The target was an AraC-type arabinose-binding/dimerisation domain-containing protein from Balneolales, possibly a single domain of the full protein. Its site combined a patch of β-strands with neighbouring loops, one of them rich in glutamate. The binder was a nanobody, numbered here sequentially along its chain.

Target sequence: MAVRCEITYPSGDQFPERGILSETVHKNDHTALVVMHLAPGEELNEHTSKFPVWIQTMDGQGVLKTPTEEHEMRPGTWIFLNPSEEHAVYPSGDRILRFALVIMK

Starting nanobody: QVQLQESGGGLVQAGGSLRLSCAASGITEPFNNGAWYRQTPGKQRERIAIIKPGGRASYVDSVKGRFTISRDDAKNTMYLQMNSLIPEDTAVYYCNLLFITDEKIQSFWGRGTQVTVSS

A model of the two together, with the target as the first chain:
């Protein structure tokens, strides 16, 4: 198996003015790496992930809400979710919220 | 390409009823969650109801008991039955549908439909 190297930093000058953009950076049988872009005022409503996921905030600010908890999302924040954990994500302020999903199959 | 088609808005007298529909086309999988929002001029859009896979629903207090959200997965359609309407329900109503397929997450908005409740 060859090493996989992905670089996402230089490609970030396309913002959705509205809506949600889901960008699959890489996927294989073991994992997926997805970068999410949420425009200000967007809401990623309550859902569960099929697989365990690490979420890393790359840029902007937001809040991840579960039925019992709220977690601030700031650049560098890591949040882990089990598949059964229902959650929603809300951008804060007037900047795009950009975060990575590391999905473990 | 996924498209949402809203219908059912209009003018109704206080105490009346309307049924809104939001149909998705261009995708074969059923939506994950679906939600209805409403917005009055100069105010932020607010979520008033959400329905999850399997049909579980929740509502904000201002519409509980009067509005019913439902879904028909065979038609990939979400509904909002609005009963006992009051002038404060006047707003543009928007649907939002979330689709989750493997490692892709997409959310789509309808264009909105005007509901006007006259006193």
């Amino acid at each position: 198996m060859a090493v996989r190297c992905e670089i996402t930093y230089p490609s970030g000058d396309q913002f959705p003015e509205r809506g949600i953009l889901s960008e699959t950076v890489h996927k294989n049988d073991h994992t997926a790496l997805v970068v999410m872009h949420l425009a200000p005022g967007e809401e990623l409503n309550e859902h569960t992930s099929k697989f365990p996921v690490w979420i890393q905030t790359m840029d902007g600010q937001g809040v991840l809400k579960t039925p019992t908890e709220e977690h601030e999302m700031r650049p560098g924040t890591w949040i882990f979710l089990n598949p059964s954990e229902e959650h929603a994500v809300y951008p804060s302020g007037d900047r795009i919220l950009r975060f990575a999903l590391v999905i473990m199959k | 390409q996924v498209q949402l088609q809203e219908s059912g808005g209009g003018l109704v007298q206080a105490g009346g009823s309307l049924r809104l529909s939001c149909a998705a086309s261009g995708i074969t999988e059923p939506f994950n969650n679906g939600a209805w929002y409403r917005q009055t001029p100069g105010k932020q859009r607010e979520r008033i109801a959400i329905i999850k896979p399997g049909g579980r629903a929740s509502y904000v207090d201002s519409v509980k008991g009067r509005f019913t959200i439902s879904r028909d997965d065979a038609k990939n359609t979400m509904y909002l039955q609005m009963n006992s309407l009051i002038p404060e329900d006047t707003a543009v109503y928007y649907c939002n549908l979330l689709f989750i397929t493997d490692e892709k997450i997409q959310s789509f908005w309808g264009r909105g439909t005007q509901v006007t409740v006259s006193s």

In the starting model, the nanobody gathered around the target's loop from E42 to H47, with further contacts at K27, M36, E86 and K105. All structures were computed, and every effect came from comparing modelled interfaces, with nothing measured.

## Candidate 1

The nanobody's first mutations were N to E at position 33 and S to L at position 107. In CDR1, N33 had hydrogen-bonded to the backbone of target N45 and E46, while S107 in CDR3 grazed target I20. The predicted effect was strongly negative, and no reliable binding mode emerged. A carboxylate cannot donate hydrogen bonds as asparagine does, and may have been repelled by the acidic loop.

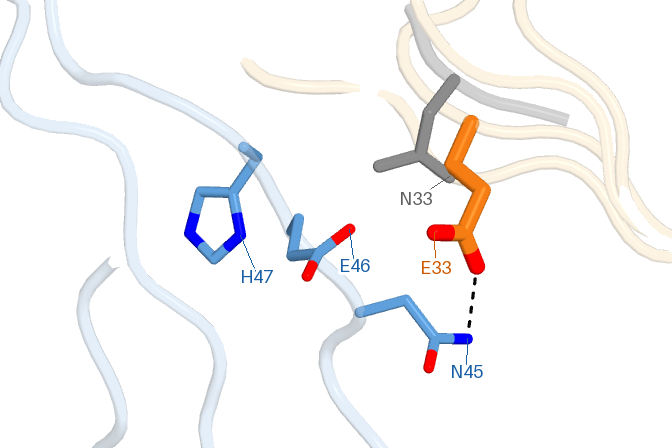
N to E at position 33 near target N45, E46 and H47, with the old side chain gray, the new one orange and target residues blue. Here and below, any dashes link polar atoms that lie close in one sampled model; only those that persist from model to model count as bonds in the text.

## Candidate 2

This candidate combined N to T at position 32, I to E at position 50 and L to M at position 98. N32 had brushed target E46 and H47, I50 lay against target N45, and L98 against target L44 and H47. The set was expected to hurt badly, leaving the nanobody without a convincing placement. Replacing a hydrophobic contact with an acid beside this loop was one plausible cause.

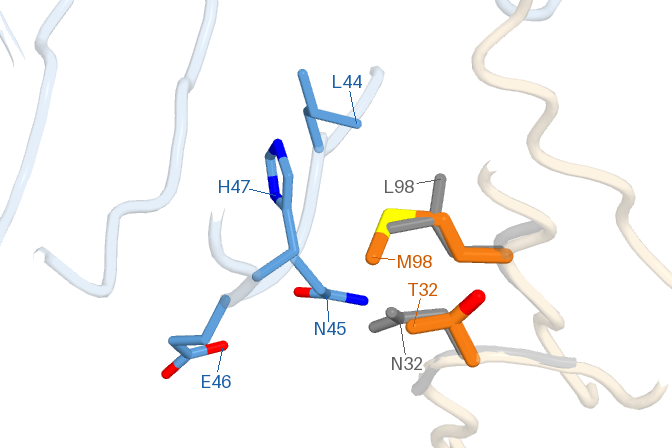
L to M at position 98 and N to T at position 32, overlaid on the earlier pose, with target L44 to H47.

## Candidate 3

N to E at position 33 returned, now with S to D at position 107. The original residues had bonded to the target's loop backbone and skimmed its I20, respectively. A large negative effect was predicted, again without a dependable pose. E33, shared with candidate 1, became the main suspect, although it was never tested alone.

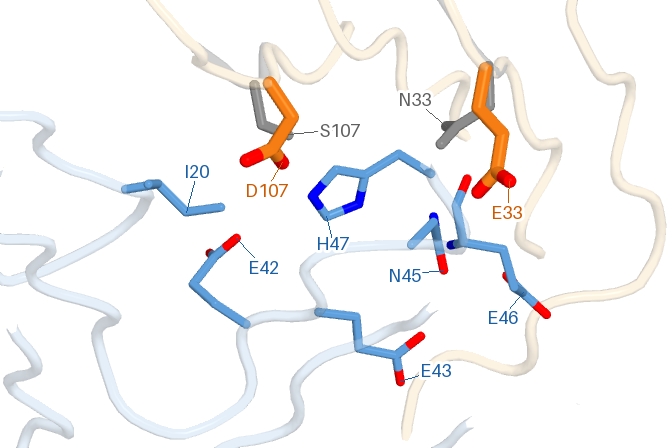
N to E at position 33 and S to D at position 107, overlaid on the earlier pose, with target I20, E43, N45 and E46.

## Candidate 4

The mutations were N to Q at position 32, N to S at position 33 and K to R at position 52. Both asparagines had met the target's loop, and K52 in CDR2 formed a salt bridge with target E86. Together they were expected to help, and this became the working design. S33 kept the backbone bond to target E46, R52 kept the bridge, and Q32 had no stable partner. Binder K104 also settled against target S22. With the chemistry largely conserved, the contacts did not single out a cause.

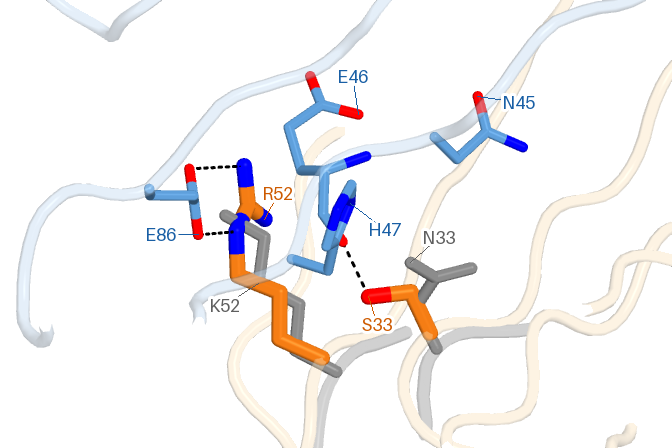
K to R at position 52 and N to S at position 33, with target N45, E46, H47 and E86.

## Candidate 5

Next came R to A at position 56, L to D at position 98 and S to A at position 107. R56 had paired with target E86, L98 rested on target L44, N45 and H47, and S107 lightly met target I20 and E43. The predicted effect was sharply negative, with no trustworthy pose. Burying a charge where leucine had fitted seemed the likeliest problem.

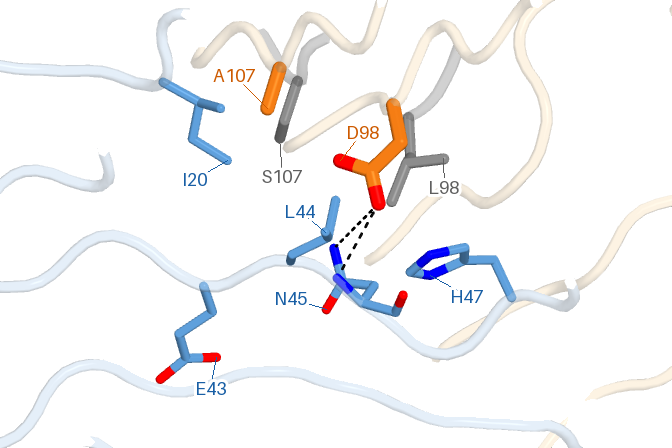
L to D at position 98 and S to A at position 107, with target I20, E43, L44, N45 and H47.

## Candidate 6

CDR3 received D to Y at position 102 and S to F at position 107. D102 had only skimmed target K27, and S107 target I20 and E43. The pair was expected to hurt considerably. Y102 found no lasting partner, while F107 pressed against target I20, E43 and L44, and binder I50 lost target E46. The ring may have crowded the loop, or the acid may have been missed near the target's lysines.

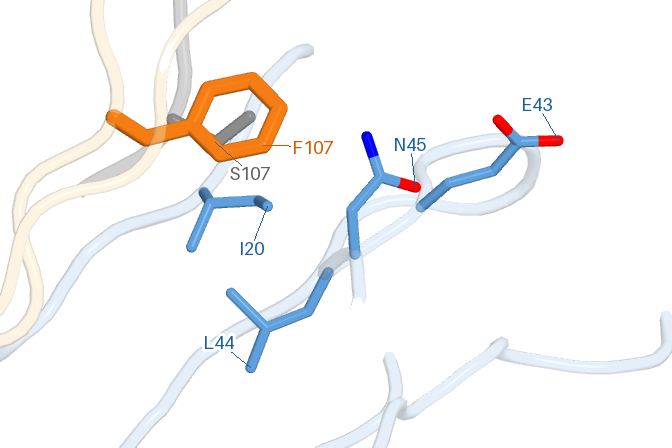
S to F at position 107, with target I20, E43, L44 and N45.

## Candidate 7

R to K at position 52 was paired with K to A at position 104. R52 had bridged to target E86, and K104 leaned on target S22. The predicted effect was negative. K52 retained the bridge and also touched target E46, but A104 hardly reached target S22. Either the shorter side chain at 104 or the loss of arginine's broad charged group could have been responsible.

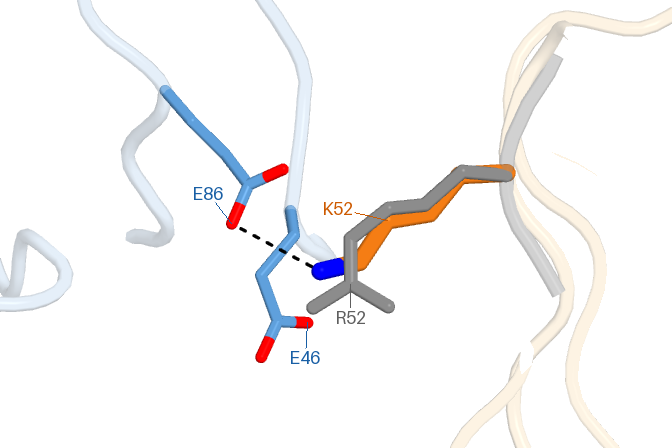
R to K at position 52, with target E46 and E86.

## Candidate 8

This candidate carried A to Q at position 35 and I to Y at position 100. A35 had just reached target N45, and I100 sat against target H47. The prediction was strongly negative. Q35 hydrogen-bonded to target N45, and Y100 lay against target S49 instead. Framework Y37 lost its hydrogen bonds to target E43 and N45, and framework R47 switched its salt bridge from target E46 to E43. The added bulk probably disturbed this polar network.

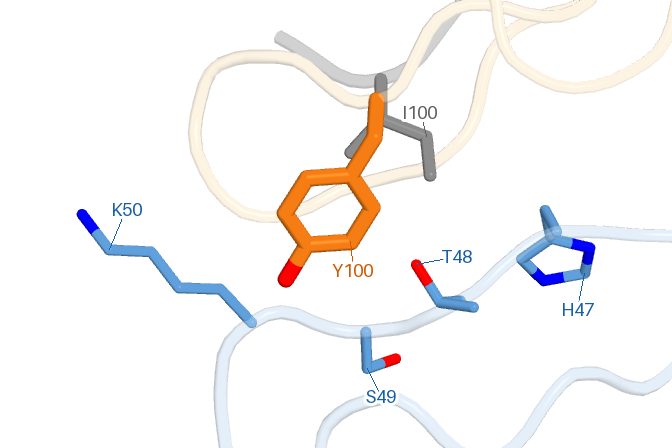
I to Y at position 100, with target H47 to K50.

## Candidate 9

The mutations were A to T at position 57 and E to D at position 103. A57 had no regular partner, while E103 bridged to target K27 and K105 and lay against target A32 and I103. The predicted effect was positive, and both entered the working design. T57 remained without steady contacts. D103 kept only the K27 bridge but hydrogen-bonded to target T24, and binder Q32 gained bonds to target T48. The shorter acid may have seated CDR3 better against the strands.

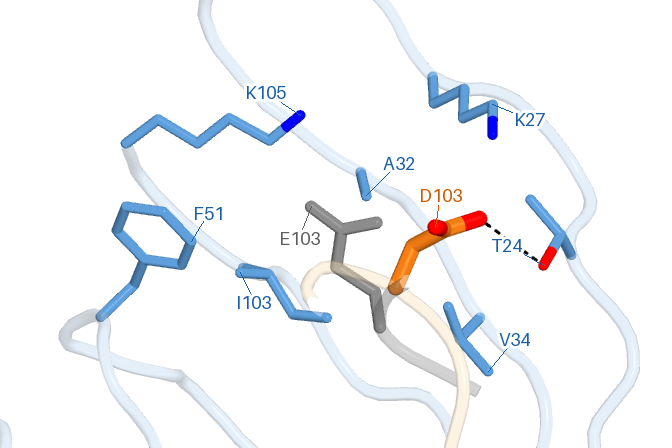
E to D at position 103, with target T24, K27, A32, I103 and K105.

## Candidate 10

Here the mutations were S to L at position 33, L to F at position 98 and D to Y at position 103. S33 had bonded to the backbone of target E46, L98 contacted target L44 and H47, and D103 held target T24 and K27. They were expected to hurt severely, and no credible complex formed. Enlarging all three residues while removing charge and hydrogen-bonding groups likely spoiled the fit.

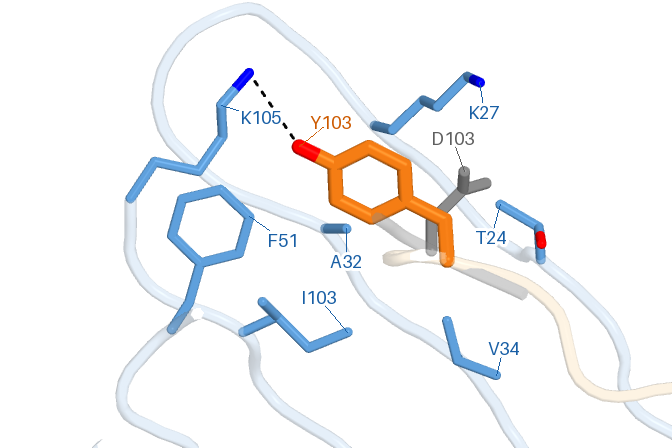
D to Y at position 103, with target T24, K27, A32 and K105.

## Candidate 11

CDR2 took R to V at position 52, P to Y at position 53 and R to L at position 56. R52 had bridged to target E46 and E86, P53 rested on target H47, and R56 paired with target E86. A negative effect was predicted. V52 still touched target E46, but Y53 and L56 made no consistent contact. Removing both positive charges opposite the glutamates was a reasonable explanation.

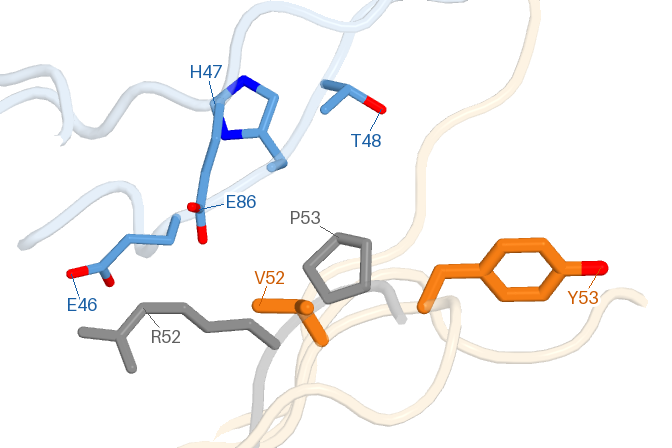
R to V at position 52 and P to Y at position 53, with target E46, H47, T48 and E86.

## Candidate 12

P to G at position 53 came with S to T at position 107. The proline had contacted target H47, and the serine target I20. This combination was expected to hurt. T107 kept its contact, whereas G53 had none. Binder D102 lost its packing with target F51, and D103 its backbone bond to target T24. Glycine may have loosened CDR2, or threonine may have nudged CDR3.

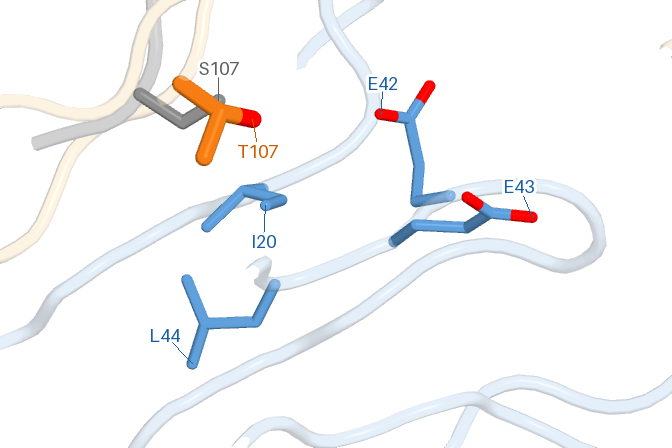
S to T at position 107, with target I20, E42, E43 and L44.

## Candidate 13

The mutations were R to N at position 56 and L to I at position 98. R56 had formed a salt bridge with target E86, and L98 lay against target L44 and H47. They were expected to help and were carried into the working design. N56 had no steady partner, I98 nestled against target L44 and N45, and binder P53 gained target E46. Isoleucine may have suited the loop's shape, and the lost bridge appeared dispensable with R52 present.

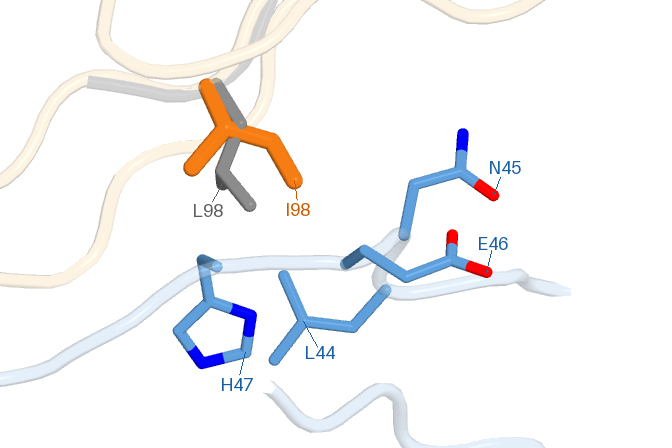
L to I at position 98, with target L44 to H47.

## Candidate 14

I to A at position 50 accompanied K to Q at position 104. I50 had covered target N45 and E46, while K104 grazed target S22 and T24. The predicted effect was negative. Q104 hydrogen-bonded to both of its target neighbours, but A50 lost touch with the loop, and binder S107 with target I20. The new bonds apparently could not offset the missing packing.

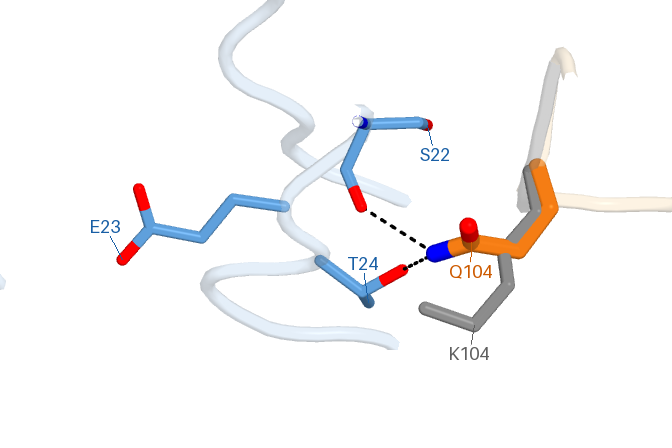
K to Q at position 104, with target S22, E23 and T24.

## Candidate 15

CDR3 received N to L at position 96, D to N at position 103 and K to S at position 104. N96 had hydrogen-bonded to target N45, D103 held target T24 and K27, and K104 brushed target S22 and T24. The set was expected to hurt. L96 and S104 made only glancing contacts, and N103 bonded to target K105 and T24 but lacked the K27 salt bridge. Losing that charge pair and the N45 bond probably contributed.

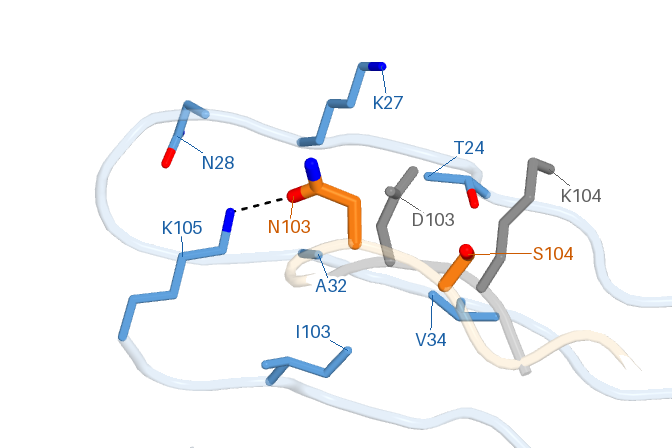
D to N at position 103 and K to S at position 104, with target T24, K27, A32, V34 and K105.

## Candidate 16

S to Q at position 33 was combined with D to R at position 102. S33 had bonded to the backbone of target E46, while D102 bridged to target K50 and lay against F51. The prediction was negative, and the pose shifted. Q33 bonded to target E43 and N45, R102 scarcely met target K50 and F51, and binder Q32 lost its bonds to target T48. Charge reversal beside a lysine, or the longer side chain at 33, may have displaced the nanobody.

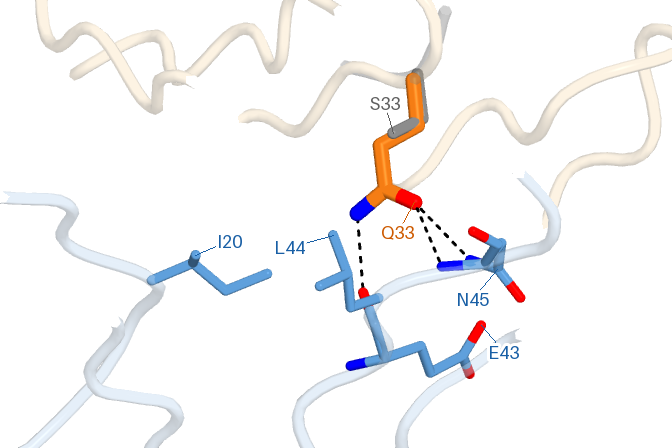
S to Q at position 33, with the old binder overlaid on the new pose and target I20, E43, L44 and N45.

## What the predictions favored

Candidate 13, which included the mutations from candidates 4 and 9, was the best overall. Its interface was modelled confidently, and its predicted improvement over the start was large.

Final nanobody: QVQLQESGGGLVQAGGSLRLSCAASGITEPFQSGAWYRQTPGKQRERIAIIRPGGNTSYVDSVKGRFTISRDDAKNTMYLQMNSLIPEDTAVYYCNLIFITDDKIQSFWGRGTQVTVSS

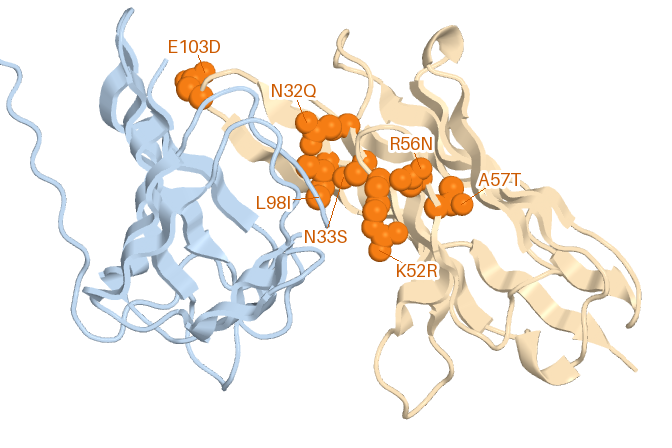
The final complex, with the target pale blue, the binder pale orange and side chains that differ from the start as orange spheres.

The target's loop from E42 to T48 carried much of the interface. Facing it, the predictions favored hydrogen-bonding residues on the binder: Q32, a small S33, N96 and framework Y37, R47 and W109. They also favored branched aliphatic side chains at binder positions 50, 98 and 100, and proline at 53.

Preferred charges complemented the target, with arginine at binder position 52 opposite target E46 and E86, aspartate at 102 opposite target K50, and aspartate at 103 opposite target T24 and K27. Binder I105 lay against target M36 and L44, and serine remained the choice at binder position 107.

Because mutations always came in groups, individual contributions remained inferences. The predictions argued against acids at binder positions 33, 50 and 98, extra bulk at 33, 35, 98, 100 and 107, removing the acids at 102 and 103, and gaining new contacts at the cost of the grip on the target's loop.